# A nanobody against a nucleotidyl transferase domain

A phenylalanine on a helix marked one side of the binding site on this target, a polymerase nucleotidyl transferase domain-containing protein from Bacteroidota. Beside it ran a strand that led into a short helix and a loop. The binder was a 125-residue nanobody. All structures and binding effects described here were computed, not measured, and may be mistaken.

Target sequence: MAPKVLNKAELLYCLSQNGKTIRSFGIERMYVFGSFVGDSKIKTNSDVDFVLEFKAGQKSFDNIVDLGDFLEQLLGRKVELLTRESLKSDTGKHILASSEEVSI

Starting nanobody: QVQLVESGGGSVQAGGSLRLSCVASGDTSRIRIMGWFRQAPGKEREGVAALALLLGTTYYADSVKGRFTVSLDNAKNTVYLQMNSLKPEDTALYYCAAAKFYVDEALLPSFMKYWGQGTQVTVSA

Modelled complex:
Amino acid sequence: MAPKVLNKAELLYCLSQNGKTIRSFGIERMYVFGSFVGDSKIKTNSDVDFVLEFKAGQKSFDNIVDLGDFLEQLLGRKVELLTRESLKSDTGKHILASSEEVSI
Amino acid sequence: QVQLVESGGGSVQAGGSLRLSCVASGDTSRIRIMGWFRQAPGKEREGVAALALLLGTTYYADSVKGRFTVSLDNAKNTVYLQMNSLKPEDTALYYCAAAKFYVDEALLPSFMKYWGQGTQVTVSA
């Protein structure tokens, strides 16, 4: 179990070092939102919240689940996974607008 | 683990209404999609209606739009399917299902991890 990431800087560095693996689950782009975007008020049990864009034909149950397991192992935290297409509601659009793309 | 228990099935004449309930228990805090699927004899399981819990998005099969409504009682961890204007072709075993992530393919059985045992709905002509 990897050490728990504590802030935005550690999170982004960790993700950037694992881009090849993340893309191997069919990911084209990835975004972070929630408590880690502001780099403040991150609690011991805060989730890391992600928006995912999959390459065409690559969105599958196995890719989503395996990516989630990988990210939890990597980051030492629970993760929330949203696909970009599922963000059609007003709440979903607000989430996407407040999200930050990760360099992978 | 998540357990899903359906209720509310039964027999009704065409044009009638039924309300199905699905109570979720166990590790429910991470459930993100709950939905209703059905399987008629000799047919494959198909999505009927689903709800993305915190996003509020609803999904309906074309065959049920305007007749069926999916809704959530968050306080009771219960999802409902209100079925109005029922037709004989709605006859099926109805399953509740759930996933712990958000996808737009909420009516595809392959994206659901947790399943109930099903409740029978029979609509006579």

Residues are numbered sequentially along each chain, not by an antibody convention. Every mutation was in the nanobody, and each variant was built on and compared with the baseline, the best design up to that point.

## The charged edge and the helical face

In CDR1, R30 formed a salt bridge with target D47 and lay against target K78. The variant R30A was classified as affinity-reducing in the prediction. Alanine made no lasting contact, and although nanobody F101 gained packing with target V65, this apparently did not replace the long, charged side chain.

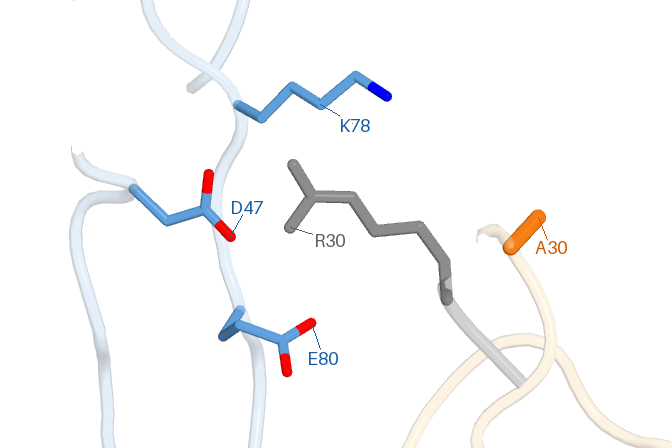
R30A beside target D47, K78 and E80, with the old side chain in gray, the new one in orange and target residues in blue. Throughout, dashed lines are the polar contacts of just the one model drawn; a bond that most other predictions lack is treated as absent in the text.

F111R replaced a CDR3 ring that rested on target K59, S60, F61 and I64. The model indicated severely impaired binding and could not place the nanobody reliably. F61 and I64 offer a nonpolar surface and K59 is positive, so arginine was probably a poor match for both.

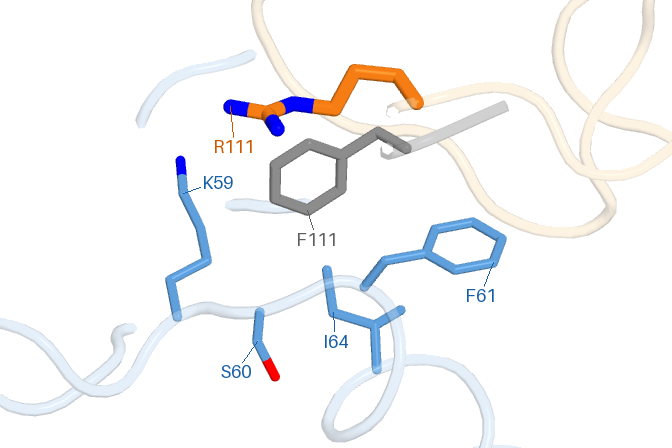
F111R with target K59, S60, F61 and I64.

## The strand and its neighboring loops

Y102F/D104G altered CDR3 where it met the target strand. Y102 formed backbone-to-backbone hydrogen bonds with target L81 and T83 and packed on L82, while D104 lay against target E85 and formed a salt bridge with K88. The predicted effect was strongly detrimental, with no dependable bound structure. The lost hydroxyl, the lost charge or the flexibility of glycine could each have contributed.

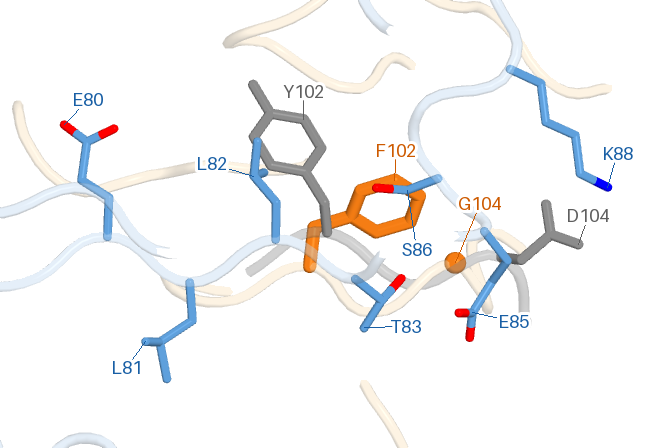
Y102F/D104G with target E80 through T83, E85, S86 and K88.

L55E added a negative charge in CDR2, where the leucine packed against target L87 and made a backbone hydrogen bond with S89. Predicted affinity worsened sharply, and the binding mode became uncertain. A carboxylate is costly to strip of water, which probably made it unsuitable beside L87.

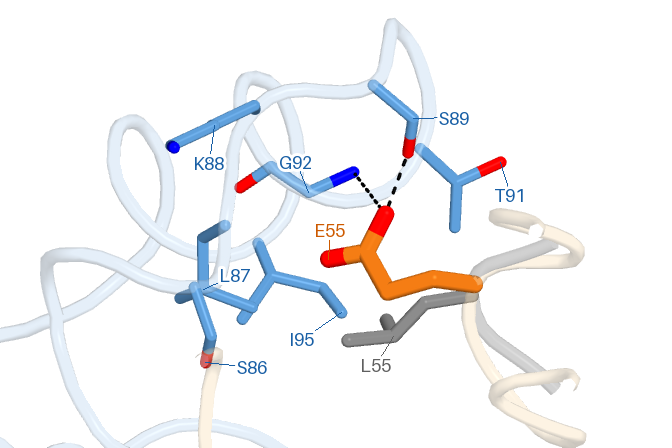
L55E with target S86 through S89, T91, G92 and I95.

Y102W/E105S enlarged the ring on the target strand and removed E105, which packed against target K59 and formed a salt bridge with it. The computed classification was strongly affinity-reducing, and no convincing complex emerged. Crowding at the strand and loss of the charge pair were both plausible, but could not be separated.

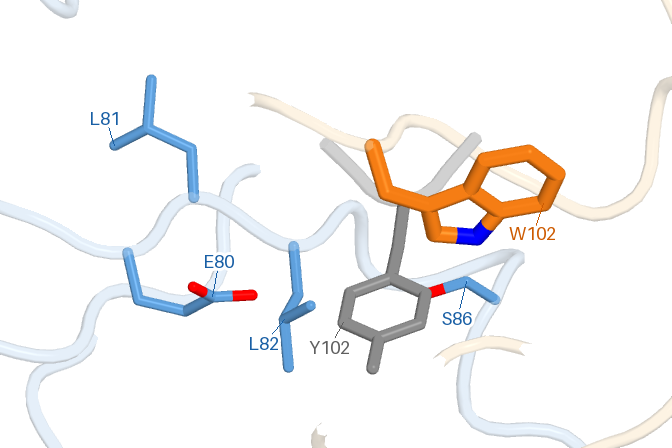
Y102W with target E80, L81, L82 and S86.

E105P changed only that partner of target K59. Modelling gave greatly impaired binding, again without a trustworthy placement. This was consistent with a useful salt bridge, although proline also restricts the backbone and may have distorted CDR3.

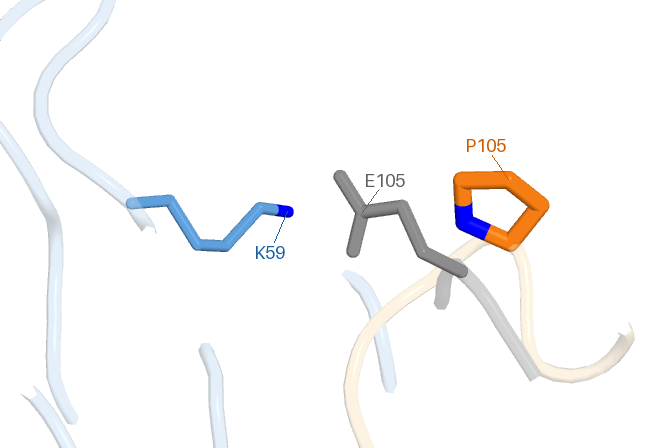
E105P with target K59.

## CDR3 around the helical face

L108Q replaced a CDR3 leucine that had no persistent contact with the target. Its effect on predicted binding was favorable, and the variant became the baseline. Glutamine made no stable contact either, so the interface did not explain the gain. A polar side chain may simply have suited this part of the loop.

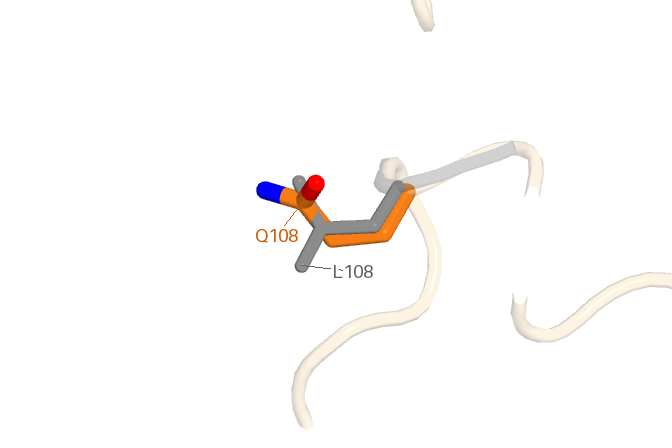
L108Q, with no target residue near enough to be drawn.

F101Y added a hydroxyl to a ring that packed against target F61 and I64. Affinity was predicted to fall. The tyrosine kept I64 and reached target L81 but lost F61, suggesting that the polar tip shifted the ring within these nonpolar surroundings.

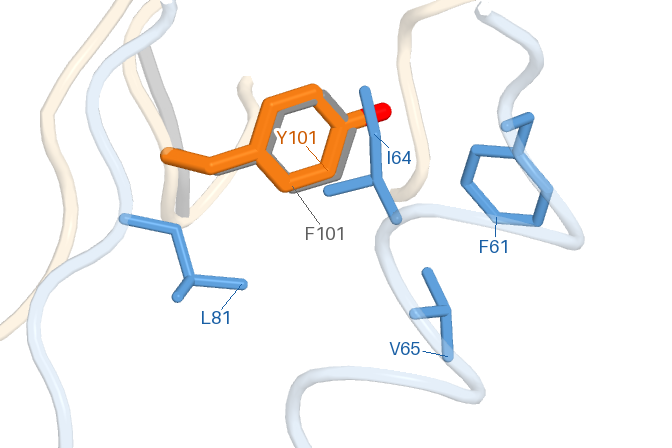
F101Y with target F61, I64, V65 and L81.

L53I/F111W combined a change at a CDR2 position lacking regular target contact with a larger ring against target K59, S60, F61 and I64. The prediction classed it as affinity-reducing. Tryptophan kept those partners, and I53 stayed out of contact. Nanobody R30 gained a hydrogen bond to the backbone of target V79, and F101 gained packing with V65 and L81, but Y102 lost its backbone pairing with L81. That loss may have outweighed the additions, though neither mutation could be singled out.

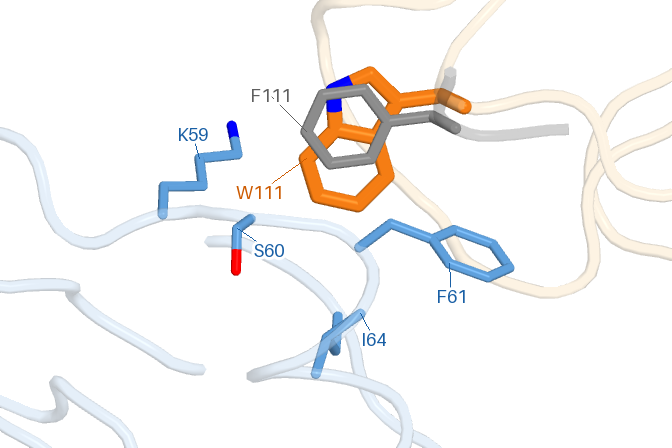
F111W with target K59, S60, F61 and I64.

## CDR2 and the rim of the site

L55N/V103H replaced the leucine against target L87 and S89, along with a CDR3 valine that only grazed target K59, I64, T83 and S86. The model returned markedly impaired binding and no well-defined complex. A polar residue at 55 could have failed as glutamate did, but the bulkier histidine might also have been responsible.

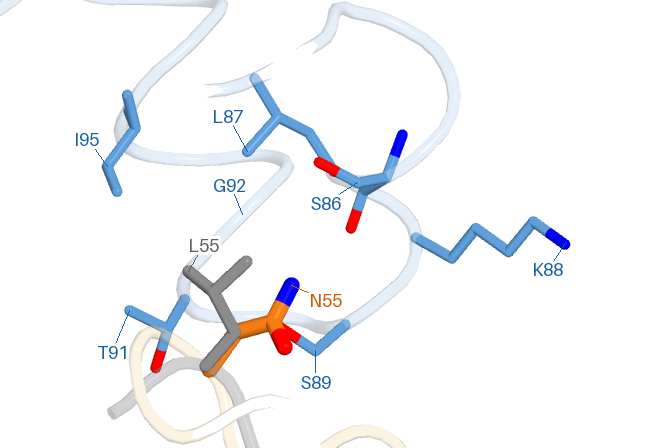
L55N, superimposed on the baseline pose, with target S86 through S89, T91, G92 and I95.

R30K kept the positive charge at the position that paired with target D47 and leaned on K78. The computed effect on binding was detrimental. Lysine retained the salt bridge but, like alanine, lost the packing on K78. Charge alone therefore seemed insufficient, and the reach and flat guanidinium group of arginine may have mattered.

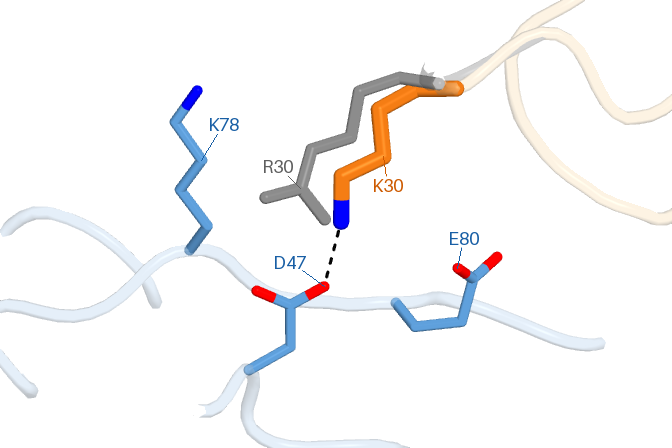
R30K with target D47, K78 and E80.

Y59F removed the hydroxyl from a CDR2 tyrosine that lightly brushed target S86. Predicted affinity dropped steeply. Phenylalanine had no lasting target contact, while nanobody D104 gained a salt bridge with target K59. These small changes did not account for so large a loss; the hydroxyl may have helped position the nanobody's loops.

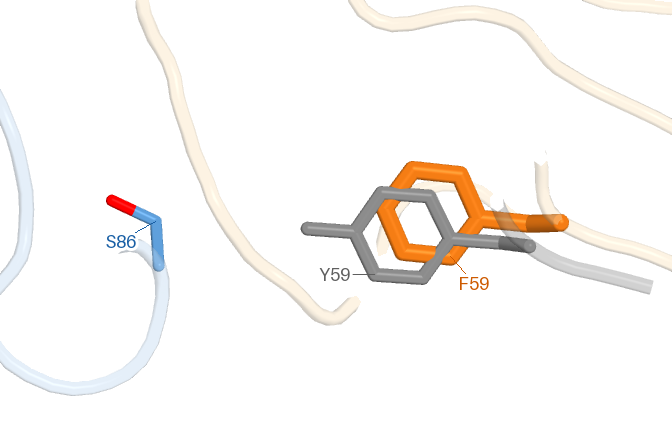
Y59F with target S86.

S110W put a large ring in place of a CDR3 serine that made only glancing contact with target F61. It was classified as strongly affinity-reducing, and the prediction did not settle on a credible complex. The bulk may have disturbed the loop next to nanobody F111.

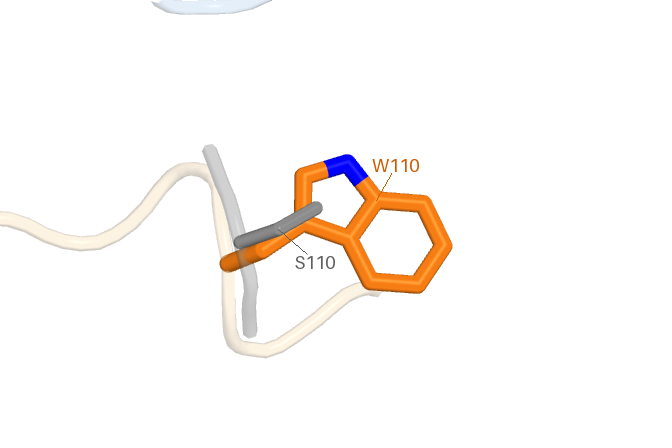
S110W, with no target residue within drawing distance.

## The S86 region and the base of CDR3

T57N/K100N changed a CDR2 threonine that skimmed target S86 and S89 and a CDR3 lysine with no sustained target contact. The model indicated improved binding, and both mutations joined L108Q in the baseline. N57 formed a hydrogen bond to the backbone of target S86, and nanobody L55 gained packing against L82 and S86, while N100 remained out of contact. The new bond offered a plausible explanation, but neither mutation was tested alone.

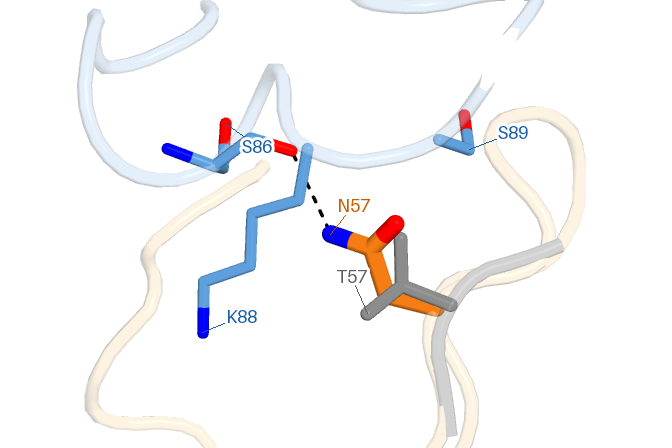
T57N with target S86, K88 and S89.

L55K introduced a positive charge where the leucine now packed against target L82, S86 and L87 and kept its backbone bond with S89. The predicted effect was highly unfavorable, leaving the nanobody without a reliable position. Since both charges had fared badly, as had the variant containing asparagine, this site probably called for a nonpolar side chain.

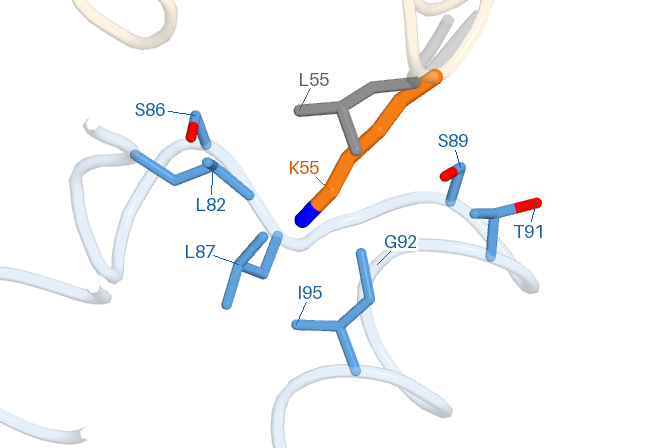
L55K, superimposed on the baseline pose, with target L82, S86, L87, S89, T91, G92 and I95.

A99V enlarged a residue at the base of CDR3 that had no consistent target contact. Predicted affinity improved, and the mutation was retained. Valine only just reached target F61, so it may have acted as much by supporting the loop as by direct packing.

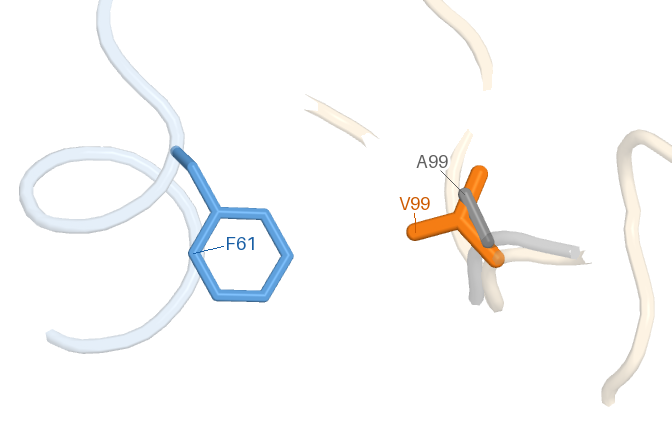
A99V with target F61.

## What the target favored

The best design carried T57N/A99V/K100N/L108Q. It was predicted to bind far better than the starting nanobody, and its interface was modelled with confidence.

Final nanobody: QVQLVESGGGSVQAGGSLRLSCVASGDTSRIRIMGWFRQAPGKEREGVAALALLLGNTYYADSVKGRFTVSLDNAKNTVYLQMNSLKPEDTALYYCAAVNFYVDEALQPSFMKYWGQGTQVTVSA

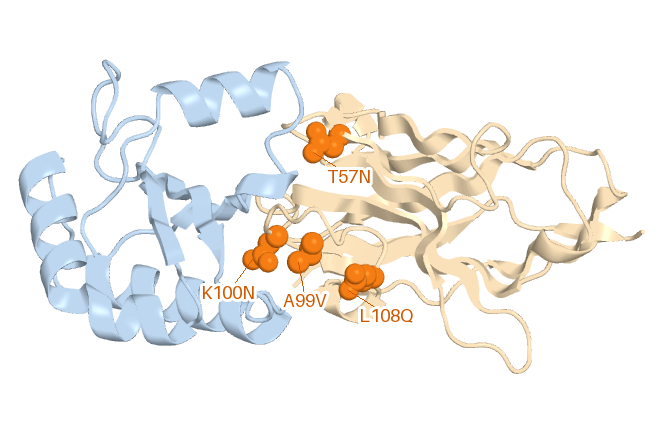
The final complex, with the target in pale blue, the nanobody in pale orange and side chains that differ from the start as orange spheres.

The predictions favored phenylalanine at nanobody positions 101 and 111, against target F61 and I64, and leucine at 55, against target S86 and L87. Y102 held the target strand through backbone bonds to L81 and T83, although its side chain was never varied alone.

Around this core, nanobody R32, D104 and E105 paired with target E80, K88 and K59, respectively, and K113 packed on F61. Arginine was preferred at 30, where it still packed on target K78 in the final model, though the D47 salt bridge was no longer present. The gains came from modest changes at the periphery: valine at 99, glutamine at 108, and asparagines at 57 and 100 together.

The predictions argued against charge at 55, arginine at 111, proline at 105 and a large ring at 110. They also disfavored adding a hydroxyl at 101 or removing the one at 59. Overall, they favored preserving the nonpolar core and strand pairing while making small adjustments around them.